# Side-chain swaps in a minibinder for the toxin YoeB

Target, toxin YoeB from Enterobacterales: MPFSFDDAAARQNWEKGKSLSVPPAGMRKYHDWRRYVLGGRTPADAARLTGDMNYEQLRGNGNLYSVRLTQQHRVLFSVEGMTVKVLEIGGHY

Starting binder, 73 residues: MSKKEKFLKEVDKEIKKLKKKYPDIGSDEFFKEHLDVYEKLGEKVLNGREITMYVWKGSDKILAEVKEIRKKQ

Predicted complex (target, then binder):
């Protein structure tokens, strides 16, 4: 059973201007990563297949993860069952 | 016709061309080039946040179409 995506919160924040603007190359990585996950890959495998995403679990929270879109932008997400909950797109390092 | 309506009309036109070029809309090639459509056509008429919004919506549409195609296989 492939993962689903719940990106409503992150999308809403983007539309309201509350997230950093991610350049086109970064958004391509996001959509490539998302396509692999929806196609049946784990978030970690999808990051490997997309390339250069630095998939990691964040310290102090066993259910919080990030992938890198650019040197300055990341996706912050949690995994709840078979759902990737996208919390933020465009946070920076 | 508004700037937004003209943009969306041109996007539809380019996506139809792209489907003829890459009949397998589930392919990596189609998906990556379809993202280019929004960026290239939006660059002159939309701001970056608007472009990102339409890239998101376009990606959702293509992925939903692929999912429906694969259910029938």
């Amino acid at each position: 059973m492939p993962f689903s995506f719940d990106d409503a919160a992150a999308r809403q924040n983007w539309e309201k201007g509350k997230s950093l603007s991610v350049p086109p190359a970064g958004m391509r990585k996001y959509h490539d990563w998302r396509r692999y996950v929806l196609g049946g890959r784990t978030p970690a495998d999808a990051a490997r297949l997309t390339g250069d995403m630095n998939y990691e679990q964040l310290r102090g929270n066993g259910n919080l993860y990030s992938v890198r879109l650019t040197q300055q932008h990341r996706v912050l997400f949690s995994v709840e069952g078979m759902t990737v909950k996208v919390l933020e797109i465009g946070g920076h390092y | 016709m508004s700037k937004k309506e003209k943009f969306l009309k041109e996007v539809d036109k380019e996506i139809k061309k792209l489907k003829k070029k890459y009949p397998d809309i589930g392919s990596d090639e189609f998906f990556k080039e379809h993202l280019d459509v929004y960026e290239k056509l939006g660059e002159k008429v939309l701001n970056g946040r608007e472009i990102t919004m339409y890239v998101w919506k376009g990606s959702d549409k293509i992925l939903a179409e692929v999912k429906e195609i694969r259910k029938k296989q």

The target site is mostly helical, with a loop running from Gly17 through Pro23. It mixes the rings of Trp14, Tyr30 and His31 with the positive charges of Arg11, Arg28, Arg34 and Arg35. The binder faces it mainly with its second and third helices.

None of these binders has been made or tested; structures and binding effects alike are predictions. Each step swaps binder residues in the baseline, the best design so far.

## Phe31 to Leu, Lys32 to Ile, Leu63 to Ala

Phe31 rests against target His31 and Arg35, Lys32's backbone hydrogen-bonds to target Arg28, and Leu63 touches target Arg35. What do three aliphatic replacements do?

Predicted binding is greatly reduced, with no reliable pose. Smaller side chains may cover target Arg35 poorly, but no swap is isolated.

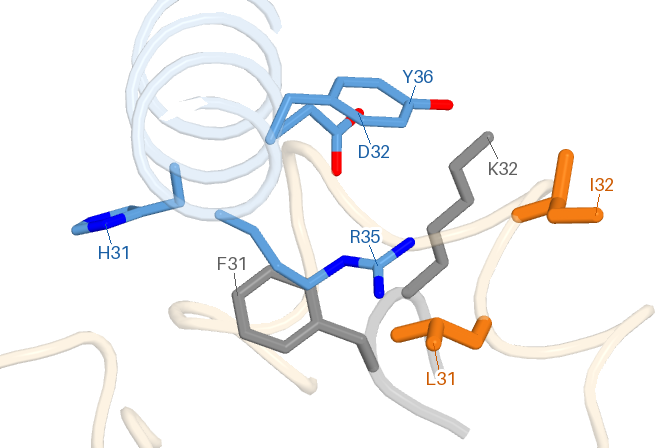
Phe31 to Leu and Lys32 to Ile, overlaid on the baseline pose near target His31 and Arg35, with old side chains gray, new ones orange and target residues blue. Dashes in these pictures mark polar contacts in a single prediction; the discussion ignores those that don't recur across predictions.

## Phe31 to Leu, Lys32 to Pro, Thr52 to Gln

The first two positions contact target Arg28, His31 and Arg35, while Thr52 lies against target Trp14 and Met27. How does this combination fare?

The calculation strongly disfavors it and cannot place it confidently. Proline may disrupt the second helix, though any of the swaps could contribute.

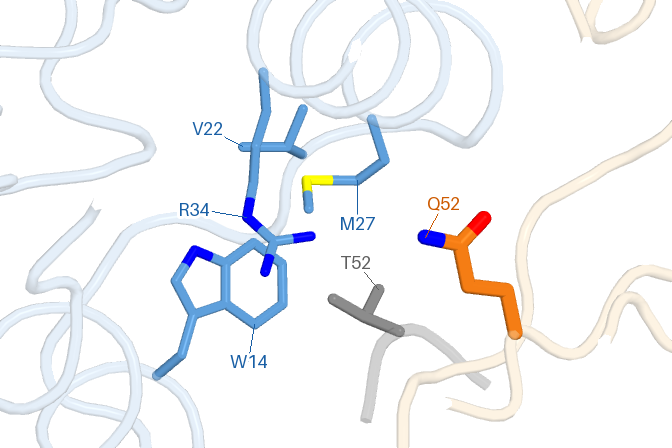
Thr52 to Gln, overlaid on the baseline pose near target Trp14 and Met27.

## Asp36 to His

Asp36 forms a salt bridge with target Arg28. Can histidine stand in?

The variant is a much poorer predicted binder, lacking a dependable pose. Histidine is mostly neutral, so losing the charge pair is the likely cause.

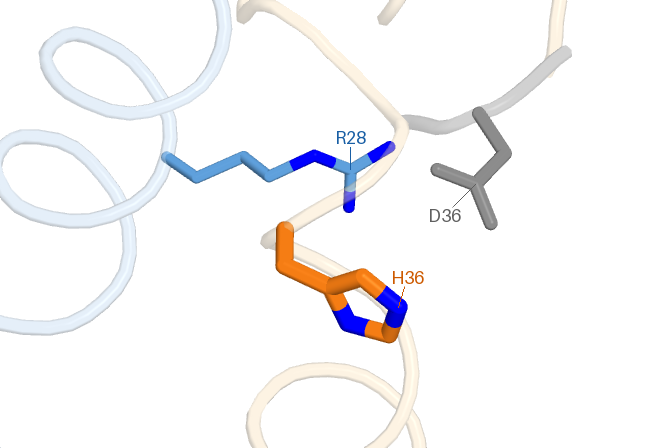
Asp36 to His, overlaid on the baseline pose beside target Arg28.

## Ser27 to Ala

Ser27, in the loop before the second helix, only grazes target Arg35. Does its hydroxyl matter?

Removing it is predicted to be very damaging, and the pose becomes uncertain. Target contacts do not explain this; the serine may cap the helix.

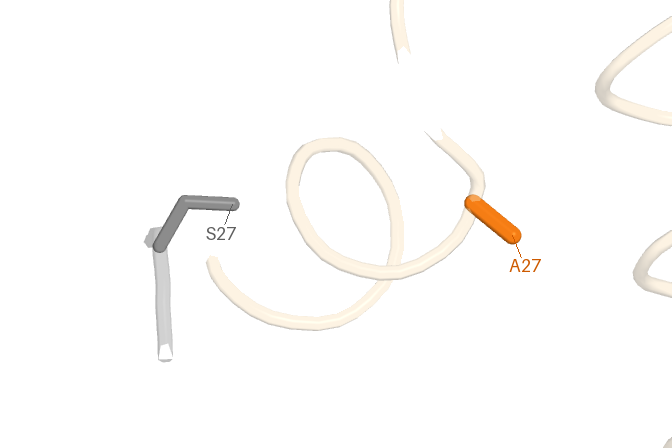
Ser27 to Ala, overlaid on the baseline pose, with no target residue close enough to draw.

## Asp60 to Glu

Asp60, on the third helix, pairs with target Arg11 and Arg34. What happens when the acid grows by one carbon?

Predicted binding is reduced, and no confident pose emerges. The charge is unchanged, which suggests that reach matters between these arginines.

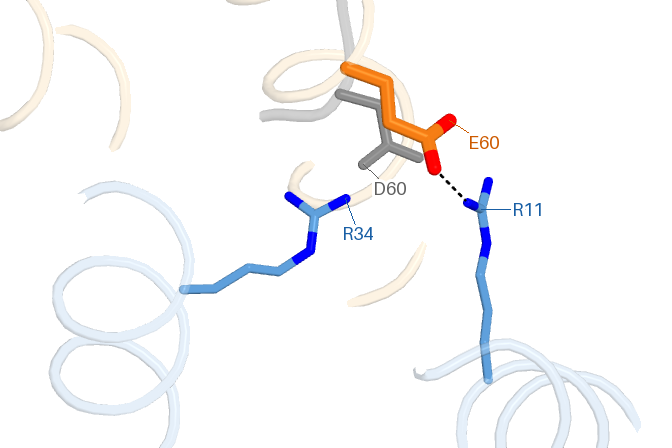
Asp60 to Glu, with target Arg11 and Arg34.

## Gly26 to Glu, Asp28 to Glu, Glu39 to Asp

Target Arg35 binds Gly26's backbone and Asp28's carboxylate. Glu39 touches target Pro24 and pairs with target Arg28. What comes of adding one acid and resizing two?

The calculation disfavors the set and leaves its placement unresolved. The loop may need glycine's flexibility, or the salt bridges their original lengths.

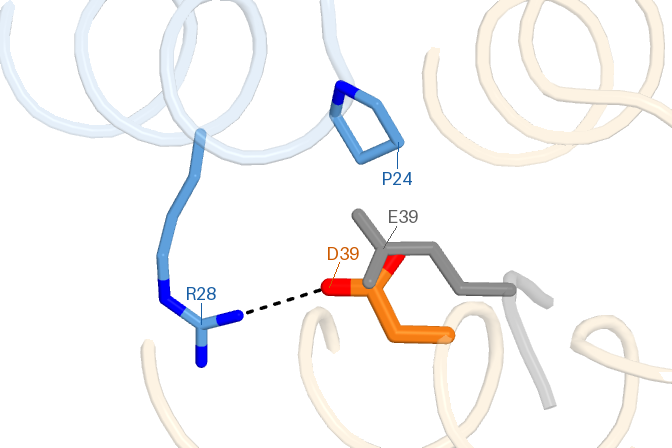
Glu39 to Asp, with target Pro24 and Arg28.

## Lys32 to Ser

Lys32 bonds to target Arg28 through its backbone. Does the side chain count?

Serine gives a far poorer predicted binder with no trustworthy pose. The backbone contact does not explain this, but lysine may support the helix better.

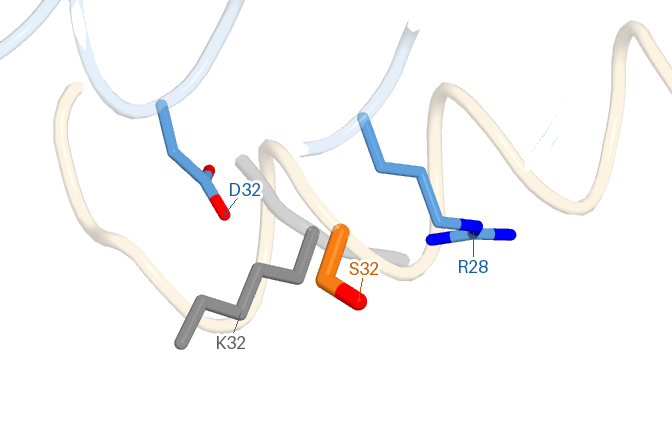
Lys32 to Ser, overlaid on the baseline pose near target Arg28 and Asp32.

## Leu35 to Phe, Gly48 to Asn, Ser59 to Phe

Leu35 lies against target Arg28 and Ser59 against target His31, while Gly48 has no steady partner. What do three larger side chains bring?

Predicted binding is greatly improved, and this becomes the baseline. Phe35 spans target Pro24, Arg28 and His31, and Phe59 also meets that histidine. Asn48 hydrogen-bonds to target Ser21 and the backbone of target Val22.

Elsewhere, binder Asp28 gains a hydrogen bond and packing with target Tyr36, binder Phe31 leaves target His31, and Glu39 loses its salt bridge. Broader ring packing and new loop bonds plausibly outweigh the losses, though the credit cannot be divided.

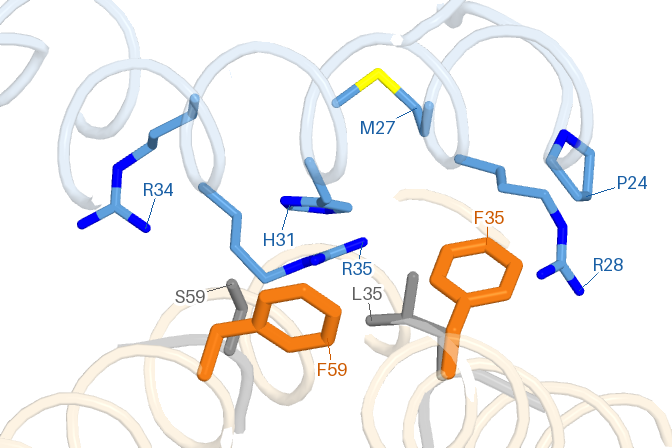
Leu35 to Phe and Ser59 to Phe, with target Pro24, Arg28, His31 and Arg35.

## Glu39 to Leu, Arg49 to Glu, Leu63 to Lys

Glu39 touches target Pro24, and Leu63 brushes target Arg34, Arg35 and Leu38. Arg49 bonds to the backbone of target Trp14 and Ser19 and lies along target Trp14, Gly17 and Ser21. How is a change of charge at all three received?

It is predicted to be severely damaging, with no convincing pose. Glutamate cannot donate arginine's hydrogen bonds, and Lys63 may be repelled by the target arginines.

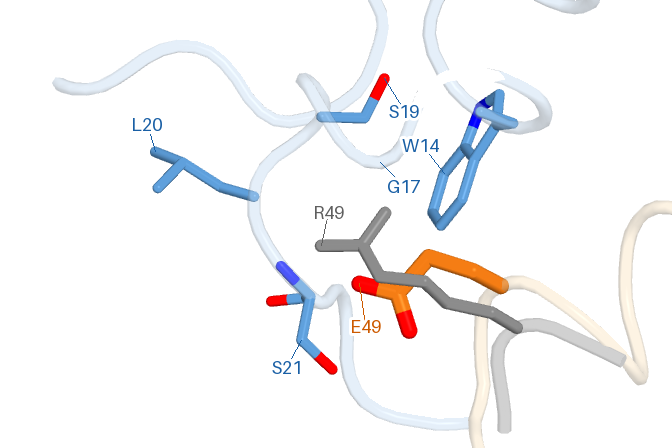
Arg49 to Glu, with target Trp14, Gly17, Ser19 and Ser21.

## Arg49 to Met

Arg49 both packs and hydrogen-bonds along target Trp14 and the adjoining loop. Is a long nonpolar chain enough?

Predicted binding falls sharply. Met49 keeps only the contact with target Gly17, and neighboring Asn48 loses both loop bonds. Although Glu39 regains its salt bridge, arginine seems needed to secure this edge.

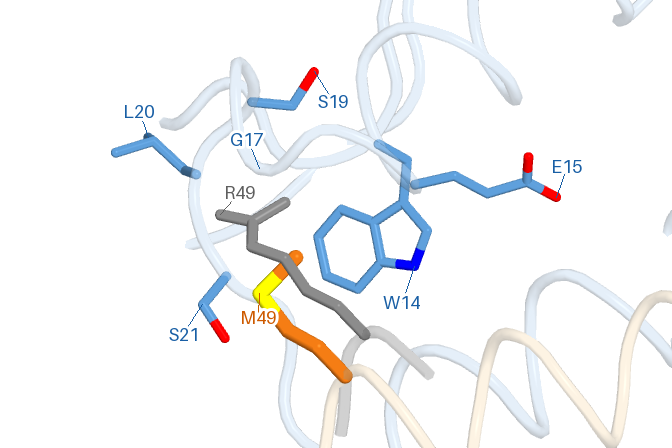
Arg49 to Met, with target Trp14, Gly17, Ser19 and Ser21.

## Asp28 to Glu, Glu39 to Ile, Met53 to Leu

Asp28 engages target Arg35 and Tyr36, Glu39 touches target Pro24, and Met53 covers target Arg11, Trp14 and Glu15. What follows from reshaping them?

The result is a much poorer predicted binder. Ile39 still meets target Pro24, but Glu28 hardly reaches its partners and Leu53 loses target Arg11. The broken salt bridge and hydrogen bond at position 28 are plausible contributors.

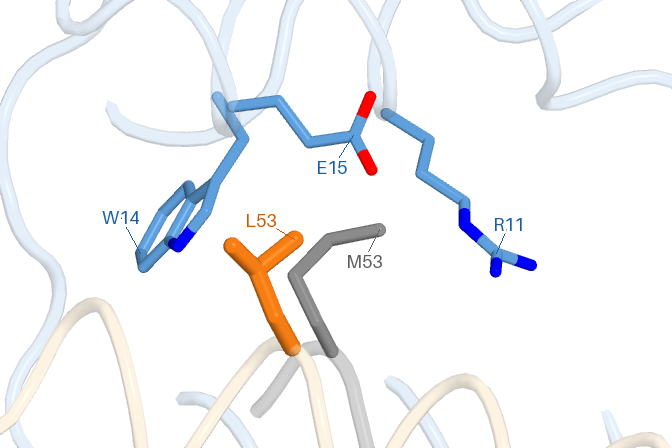
Met53 to Leu, with target Arg11, Trp14 and Glu15.

## Thr52 to Gln

Thr52 sits against target Trp14 and Met27. What does glutamine do on its own?

It is favored by the calculation and joins the baseline. Gln52 retains both contacts and hydrogen-bonds to target His31, probably thanks to its longer reach. Binder Trp56 and Leu63 gain packing on target Arg34 and Leu38, respectively. The earlier setback involving this swap may therefore reflect its companions or the different baseline.

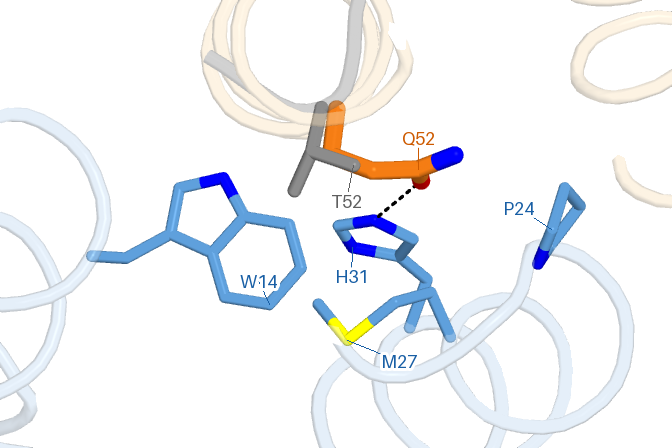
Thr52 to Gln, with target Trp14, Met27 and His31.

## Phe35 to Asn, Arg49 to Tyr, Met53 to Ser

Phe35 covers target Arg28 and His31, Arg49 holds target Trp14 and the loop, and Met53 spans target Arg11, Trp14 and Glu15. Can neutral polar residues do these jobs?

Predicted binding is greatly reduced. Tyr49 keeps much of the loop contact, but Asn35 loses target His31 and Ser53 scarcely meets its partners. Lost packing is a likely factor, and tyrosine's own effect is unknown.

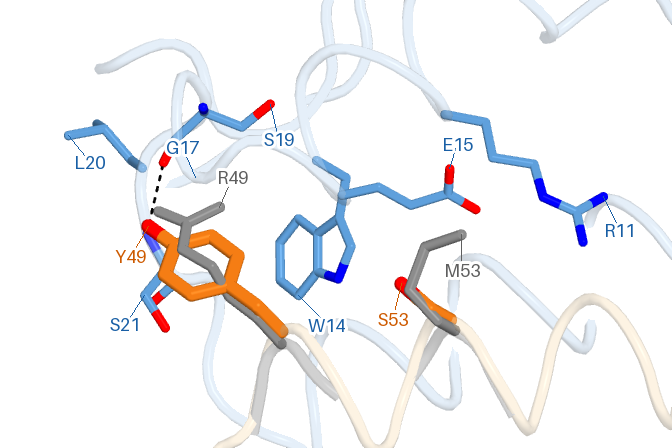
Arg49 to Tyr and Met53 to Ser, with target Arg11, Trp14, Glu15 and Ser21.

## Phe31 to Ser, Asn48 to Gln, Gln52 to Trp

Phe31 touches target Arg35, and Asn48 bonds to target Ser21 and Val22 beside Pro24. Gln52 packs against target Trp14 and Met27 and bonds to target His31. What does shifting bulk among them do?

The calculation strongly disfavors it. Ser31 keeps its contact and Trp52 adds packing on target Arg28 and His31, but the hydrogen bonds from positions 48 and 52 vanish. Those losses may outweigh the added surface.

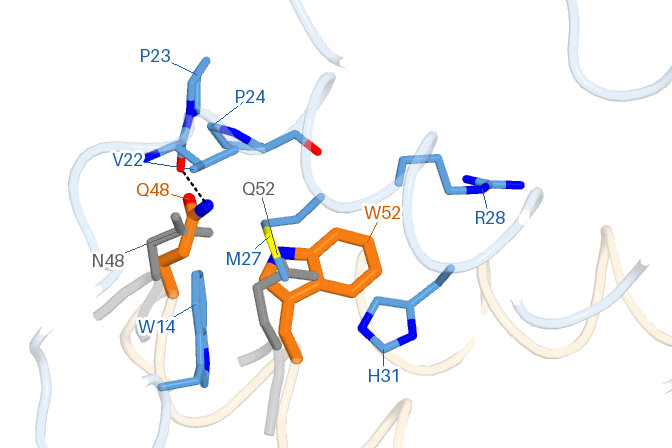
Gln52 to Trp and Asn48 to Gln, with target Trp14, Val22, Pro24 and His31.

## Gln52 to Trp

Gln52 lies among target Trp14, Met27 and His31. How does tryptophan fare alone?

This swap by itself is predicted to be very damaging. The ring touches all three, plus target Pro24 and Arg28, yet loses the histidine hydrogen bond. Binder Glu39 and Asn48 both leave target Pro24, suggesting crowding.

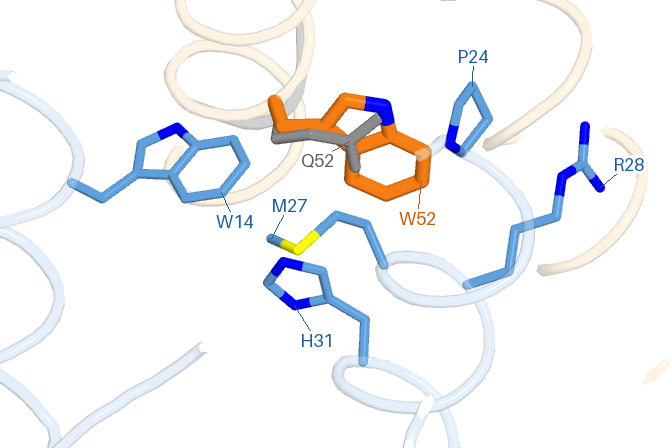
Gln52 to Trp, with target Trp14, Pro24, Met27, Arg28 and His31.

## Lys32 to Ala, Glu39 to Lys, Val55 to Tyr

Lys32 now only skims target Arg28, Glu39 touches target Pro24, and Val55 rests on target His31. What happens when all three change?

A far poorer predicted binder results. Each position keeps its partner, but binder Phe35 and Gln52 lose their hold on target His31. Tyrosine may crowd them, and Lys39 puts positive charge near target Arg28.

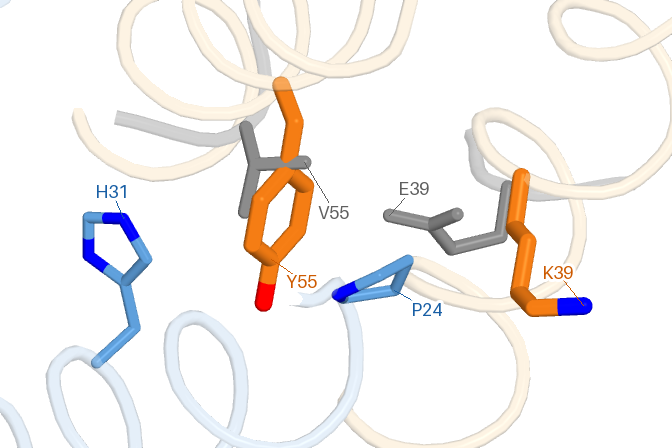
Val55 to Tyr and Glu39 to Lys, with target Pro24 and His31.

## Val55 to Leu

Val55 packs against target His31. What does one extra carbon do?

Predicted binding is reduced. Leu55 makes only glancing contact, and Gln52 again loses its bond to the histidine. As with tyrosine, a larger side chain seems to disturb this spot.

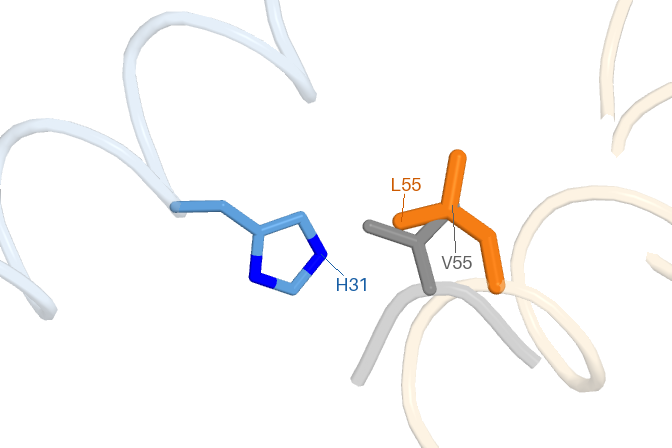
Val55 to Leu, with target His31.

## The best design and what YoeB asks of a binder

The best design carries Leu35 to Phe, Gly48 to Asn, Thr52 to Gln and Ser59 to Phe. It is a far better predicted binder than the start, with a confidently modelled interface.

Final binder: MSKKEKFLKEVDKEIKKLKKKYPDIGSDEFFKEHFDVYEKLGEKVLNNREIQMYVWKGFDKILAEVKEIRKKQ

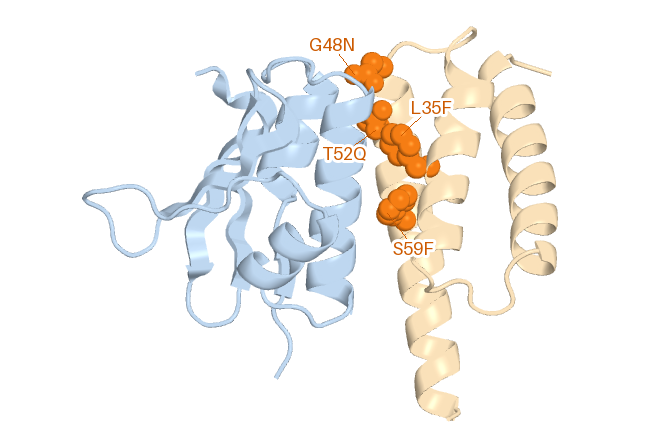
The final complex, with the target pale blue, the binder pale orange and the changed side chains as orange spheres.

The predictions favor close packing around target His31: binder Phe35 and Phe59, compact Val55, and a hydrogen bond from Gln52. Binder Trp56, never swapped, makes the broadest contact, including target Trp14, Met27, Tyr30 and Ile89, and bonds to target Asp7. Binder Phe31, Met53 and Leu63 add nonpolar cover, though none is tested alone.

For the target's arginines, the calculation favors short acids: binder Asp28 for Arg35, Asp36 for Arg28, and Asp60 for Arg11 and Arg34. Along the target loop, it favors the hydrogen-bonding side chains of binder Asn48 and Arg49.

The predictions argue against tryptophan at binder position 52, more bulk at 55, a longer acid at 60, and giving up Asp36 or Arg49. They also favor keeping binder Ser27 and Lys32, despite their slight contact with the target.